# An antibody Fv against the ribonuclease P protein

The binder, an antibody Fv, covered a basic surface of the ribonuclease P protein component from Bacillales, where strands and flanking helices exposed a hydrophobic patch amid lysines and arginines. All structures and binding effects described here came from computational prediction, not laboratory measurement.

Target sequence: MKKKNRIKKNEDFQQVFKKGKSIANRQFVIYTLHRAEEKEFRLGLSVSKKIGNAVTRNRVKRLVKQIFLEEKDFLSTGKDYIVIARKPAAELNYEEVRNSLFHLFKKARLLTKKKNGEK

Starting design: VH: QVQLVQSGAEVKKPGASVKVSCKASGYNFTFYDYNWMRQAPGQGLEWMGWITPLFGRTTYADKFQGRVTFTLDTSISTAYMELSRLRSDDTAVYYCARDSDLERSYGFQLAIWGQGTLVTVSS VL: DVVMTQSPLSLPVTLGQPASISCRSSQSLLYDGWFNLLHWYLQKPGQSPQLLIYLASNRFSGVPDRFSGSGSGTDFTLKISRVEAEDVGVYYCMQDDEDPYTFGQGTKLEIK

Predicted complex (target, then binder):
Amino acid sequence: MKKKNRIKKNEDFQQVFKKGKSIANRQFVIYTLHRAEEKEFRLGLSVSKKIGNAVTRNRVKRLVKQIFLEEKDFLSTGKDYIVIARKPAAELNYEEVRNSLFHLFKKARLLTKKKNGEK
Amino acid sequence: QVQLVQSGAEVKKPGASVKVSCKASGYNFTFYDYNWMRQAPGQGLEWMGWITPLFGRTTYADKFQGRVTFTLDTSISTAYMELSRLRSDDTAVYYCARDSDLERSYGFQLAIWGQGTLVTVSS
Amino acid sequence: DVVMTQSPLSLPVTLGQPASISCRSSQSLLYDGWFNLLHWYLQKPGQSPQLLIYLASNRFSGVPDRFSGSGSGTDFTLKISRVEAEDVGVYYCMQDDEDPYTFGQGTKLEIK
């Protein structure tokens, strides 16, 4: 995932948590914050040491990033997204992570009807 | 209006089962998780577990494992809790609550509760 | 299980005076440096519990600003700046960091 599509600054995380909307299921929480001047989304990740060891945490992060990359053409843009992993996420495979995130995308109406950039 | 409405009070004998319903209205039932709690007379709150429409997965607190079953009927937007092999110490008010998300800045909390269902187990 | 310990368990208060309730957890509830997974509920006589404070310090919609929450990690406090008659009931802290979710024992607030 490109550097421009990542949230890195601590104050940017804090702004999303303070002002953003959140949606959750048992495995993940997604915070979103609209960014008036941006056409692309950014992704931040929060995976606590409580989730597991470094190997597990990095695997969860990779799966979330992969799904956001795969769906970037259909995900709502002009937003900051922060995905927080809850403990049950540590045990999920790719398909289960994808299904869990899509449940949240639908619940929060974060999927567009057409590919971004088609018209 | 977002609300959860539970079935009425029940009186049961030891060894019987009880099934409490929790009917949701005012929102998309399948977007939220449903938690069950109980409160014995004069006592505090005790979490029994949750069920999610996503995958139909459940978690039961260890204390209730093997005696409690949570189910959903999405066609009527209703969650159910069934507790079997009732004992007198299962006498309590049983609550359902929706797991929270919010369109507005929090998640992880129980914001919407049913009115409670008194289950009395008399020996 | 995460043990939640409230103090005091009984809290008689004069109308218009402040009240404070302590809640301690057996482990840190701070998630990844961002959130304390600790919530406060009020159960008024004959009613279901109602959410007051979520994530340690955020007032739920419609909750008067005389209620405030603070604390981090293992030690949390609920404060009422000026107690009113409608504040009577049992206050519970609750954690949802780990299954099973657990509540404190409750603090019964009464007007003396």

Binder residues are marked HC (heavy chain) or LC (light chain), and unmarked residues belong to the target. Numbering is sequential along each chain. Each variant was built on and compared with the baseline, the best design up to that point.

## The interface around Arg26 and Arg86

HC F108L was predicted to leave the stability of the complex about the same. In CDR-H3, leucine preserved the phenylalanine's packing against target Arg86 and also reached Asn25. Salt bridges appeared elsewhere without a net benefit.

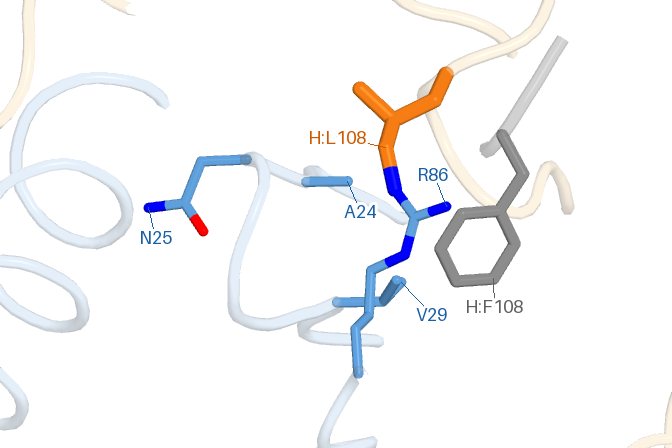
HC F108L near target Asn25 and Arg86, with the old side chain gray, the new one orange and target residues blue. Only one of the repeated predictions is pictured each time, with dashes for its possible hydrogen bonds; the description keeps to bonds found in a majority of the models.

HC T30A + LC Y101N also had no appreciable predicted effect. The hydrogen bond from HC position 30 to target His103 used the binder's backbone, so alanine retained it. LC Asn101 lost the tyrosine's hydrogen bond to Arg26, a loss tolerated in this pairing.

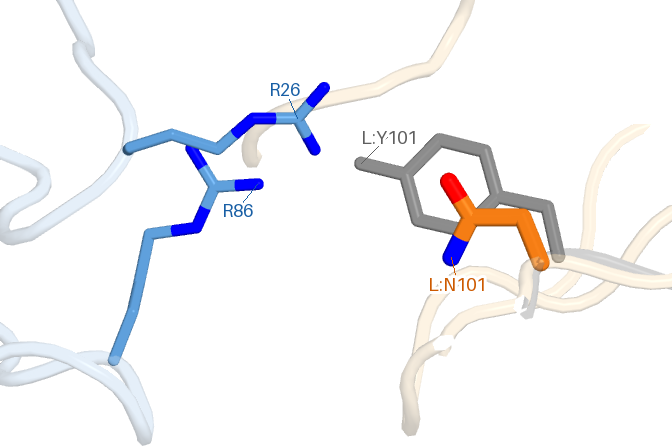
LC Y101N beside target Arg26 and Arg86.

## CDR-L1 and the heavy-chain loops

LC Y31F was predicted to destabilize the complex. Phenylalanine still lay against target Ser48 and Ile84, but lacked the hydroxyl that had bonded to the backbone of Ser46 and Ala85. Those bonds probably helped seat CDR-L1, and packing between LC Asp97 and Lys50 disappeared too.

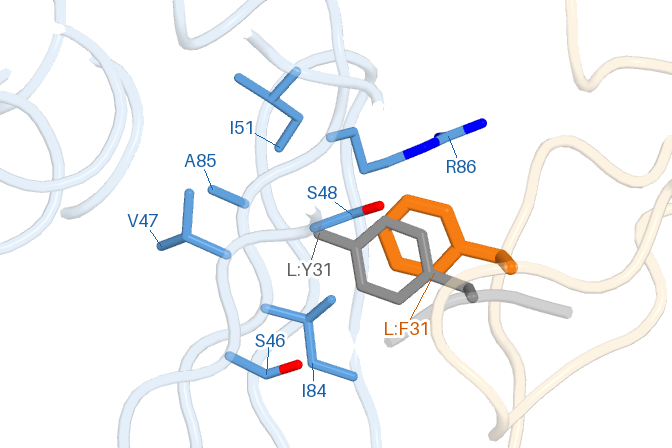
LC Y31F among target Ser46, Ser48, Ile84 and Ala85.

With HC F31L, predicted stability was essentially unchanged. Leucine kept both the backbone hydrogen bond and the packing with target Lys107, suggesting that this CDR-H1 contact did not require an aromatic ring.

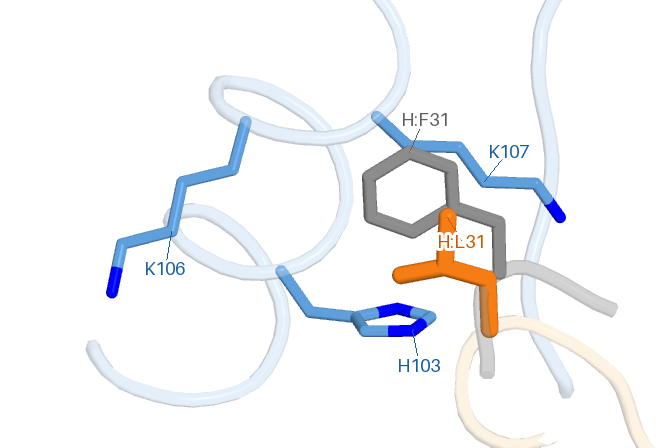
HC F31L beside target His103, Lys106 and Lys107.

HC L102E was predicted neither to stabilize nor to destabilize the complex. Both side chains only grazed target Ser22, and new light-chain contacts with Lys50 and Arg86 brought no overall gain.

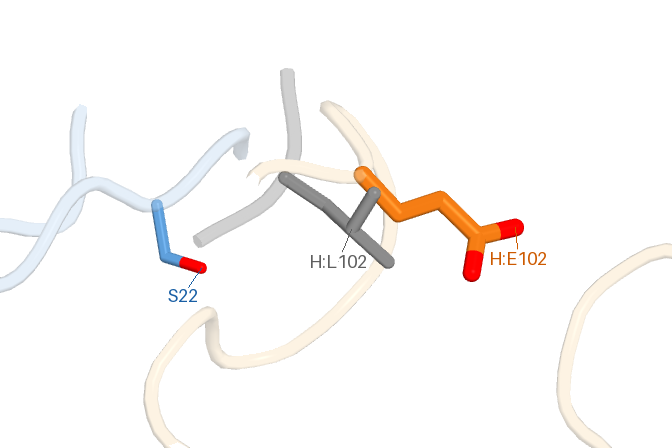
HC L102E next to target Ser22.

LC W34T + LC D99W was predicted to destabilize the complex severely. LC Trp34 had spread across target Asn10, Phe13, Gln14 and Phe17 on one helix, whereas threonine reached only Phe17. The new LC Trp99 met Arg26 and Pro88, where aspartate had made no lasting contact. Lost helix coverage was a plausible cause, although the changes were not separated.

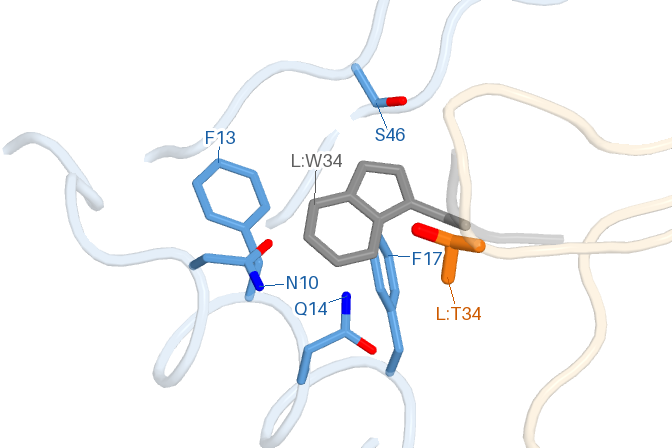
LC W34T facing target Asn10, Phe13, Gln14 and Phe17.

For HC W50Q + LC F35W, the prediction was again a large destabilization. HC Gln50 exchanged packing against target Arg26 for a hydrogen bond. LC Trp35 retained contact with target Phe17, Tyr31 and Ile84 and bonded to that tyrosine, but LC Tyr31 lost its bond to Ser46 and LC Trp34 its packing with Phe13. The larger ring may have disturbed CDR-L1, though removing HC Trp50 could also have contributed.

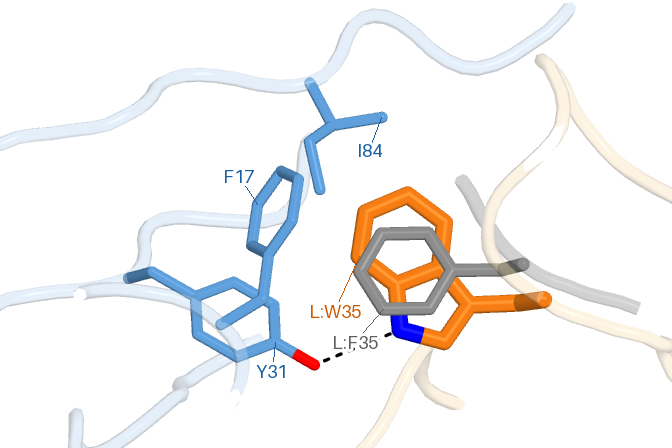
LC F35W against target Phe17, Tyr31 and Ile84.

HC G107V + LC E98Y was predicted to destabilize the complex. Both positions had been largely unengaged and gained packing, valine with target Val29 and tyrosine with Lys50. Other contacts formed as well, while LC Trp34 lost Gln14, so the contacts offered no clear explanation. The starting design remained the baseline.

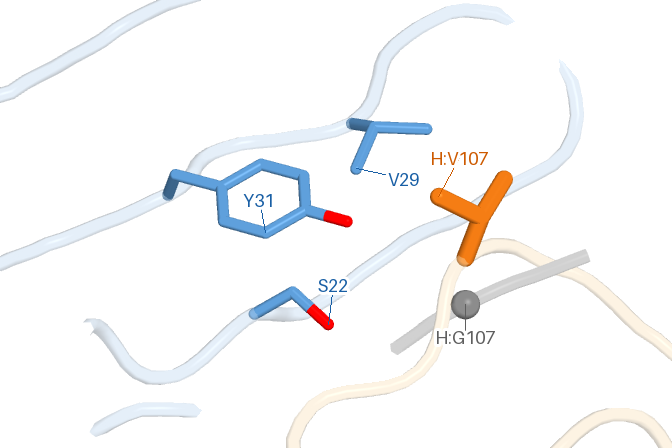
HC G107V near target Ser22, Val29 and Tyr31.

## The target segment from Gly20 to Gln27

HC L102G + HC E103K was predicted to stabilize the complex and became the baseline. Both positions only skimmed the target around Ser22, before and after. Elsewhere, the backbone of LC Leu30 bonded to Lys50, and LC Tyr101 settled against Arg26. Glycine may have let CDR-H3 adopt a more favorable shape, but neither change was tested alone and their direct contacts did not explain the gain.

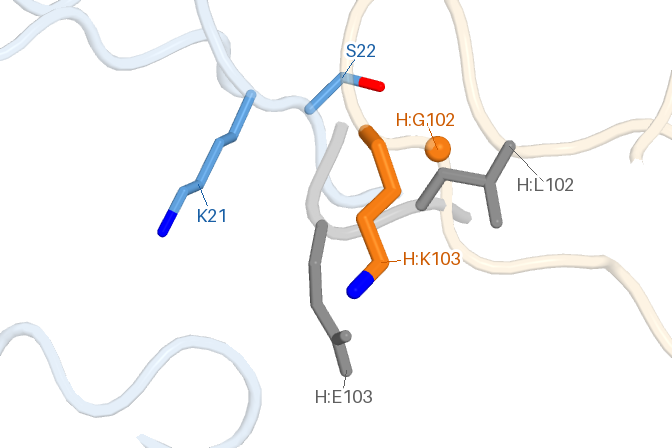
HC L102G + HC E103K beside target Lys21 and Ser22.

Predicted stability rose with HC T52E, which was also carried forward. Threonine had made no persistent contact, whereas the longer glutamate hydrogen-bonded to target Gln27. HC Phe55 gained packing with Gln27 and HC Asp33 with Arg26, while LC Tyr101 lost its packing there. Greater reach, with a negative charge near Arg26, probably suited this CDR-H2 position.

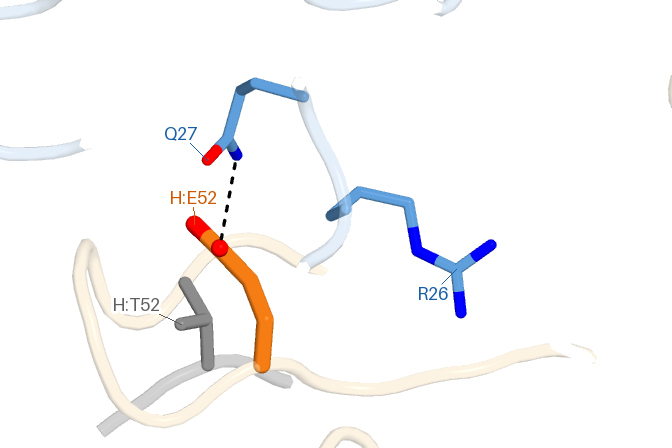
HC T52E beside target Arg26 and Gln27.

## The basic side chains and the hydrophobic patch

HC F31R + HC F108N was predicted to destabilize the complex relative to this baseline. HC Arg31 preserved the contacts with target Lys107 but placed like charges together. HC Asn108 replaced the ring's packing against Arg26 and Arg86 with hydrogen bonds. Either change could have been responsible.

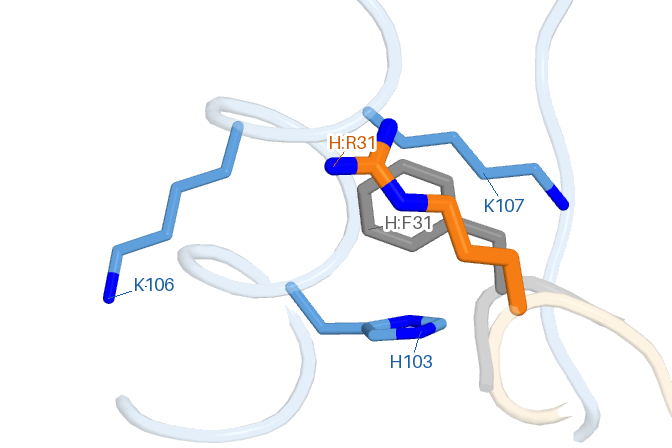
HC F31R near target His103, Lys106 and Lys107.

A large predicted destabilization followed LC F35D. Phenylalanine had nestled against target Phe17, Tyr31 and Ile84, whereas aspartate scarcely reached the tyrosine. A short, charged group was probably ill suited to this hydrophobic patch. Contacts from HC Arg104 to Lys18 and from LC Ser28 to Lys50 also disappeared.

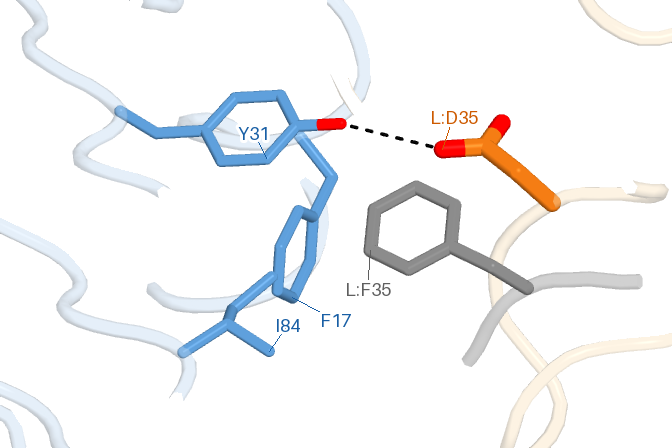
LC F35D facing target Phe17, Tyr31 and Ile84.

LC D32E made little difference to predicted stability. The longer acid stayed against target Ser48 and moved its hydrogen bond there from Ser46, while LC Glu98 gained a salt bridge to Lys50. The HC Arg104 and LC Ser28 contacts were lost here too, suggesting that their loss alone did not explain the preceding result.

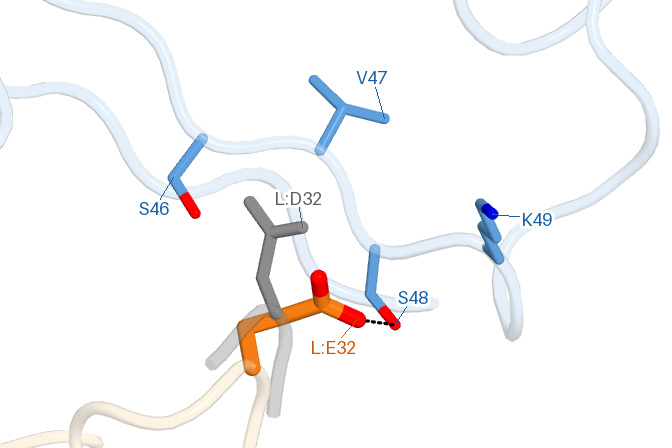
LC D32E along target Ser46, Val47, Ser48 and Lys49.

HC E52N + HC F108Q was predicted to destabilize the complex. HC Asn52 lost the glutamate's hydrogen bond to target Gln27, and HC Gln108 only brushed the arginines against which phenylalanine had packed. Arg26 switched salt-bridge partners from HC Asp33 to LC Asp99. The result fitted the earlier benefit of HC Glu52 without isolating it.

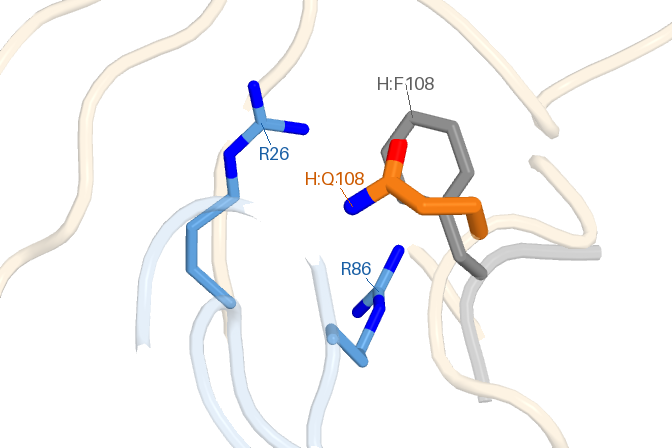
HC F108Q near target Arg26 and Arg86.

HC F108G + LC D96N was predicted to stabilize the complex and became the baseline. Glycine gave up the packing with target Arg26 and Arg86, and LC Asn96 made only glancing contact with Arg86, where aspartate had had no steady partner. The gains lay elsewhere: HC Asp101 bonded to the backbone of Ala24, the backbone of LC Asp97 bonded to Lys87, and HC Phe31 packed against His103. The loops may have settled differently, but neither change could be credited alone.

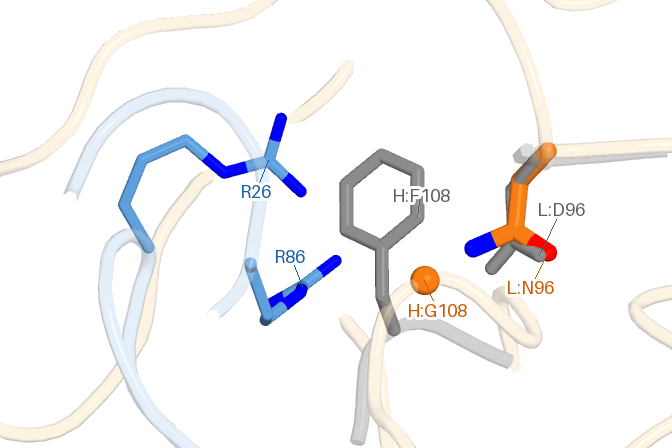
HC F108G + LC D96N near target Arg26 and Arg86.

## The whole interface

This last variant was the best overall, with a complex predicted to be far more stable than that of the starting design. It carried HC T52E + HC L102G + HC E103K + HC F108G + LC D96N.

Final design: VH: QVQLVQSGAEVKKPGASVKVSCKASGYNFTFYDYNWMRQAPGQGLEWMGWIEPLFGRTTYADKFQGRVTFTLDTSISTAYMELSRLRSDDTAVYYCARDSDGKRSYGGQLAIWGQGTLVTVSS VL: DVVMTQSPLSLPVTLGQPASISCRSSQSLLYDGWFNLLHWYLQKPGQSPQLLIYLASNRFSGVPDRFSGSGSGTDFTLKISRVEAEDVGVYYCMQNDEDPYTFGQGTKLEIK

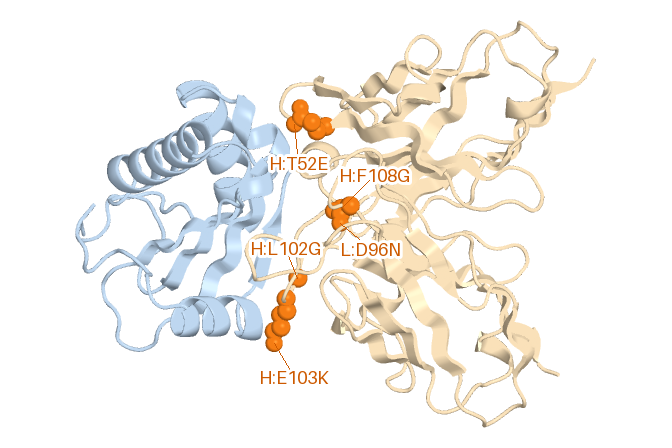
The final complex, with the target pale blue, the binder pale orange and side chains that differ from the start as orange spheres.

The predictions favored an aromatic CDR-L1 over the target's hydrophobic patch. Single changes supported tyrosine at LC 31, with its hydroxyl bonded to the target backbone, and phenylalanine at LC 35 against Phe17 and Ile84. Evidence for a broad tryptophan at LC 34, and against enlarging LC 35, came only from paired changes.

Around that patch, the favored design met polar and basic target residues with acids: HC Glu52 at Gln27, HC Asp33 at Arg26, HC Asp101 at Lys107 and LC Asp97 at Lys50. Of these, only HC Glu52 was tested directly. Either acid served at LC 32, and either phenylalanine or leucine at HC 31. Glycines at HC 102 and HC 108 were favored together with their partner changes, HC Lys103 and LC Asn96. The predictions argued against removing the LC Tyr31 hydroxyl, replacing the CDR-L1 rings with small polar or charged groups, or assuming that added contacts would by themselves stabilize the complex.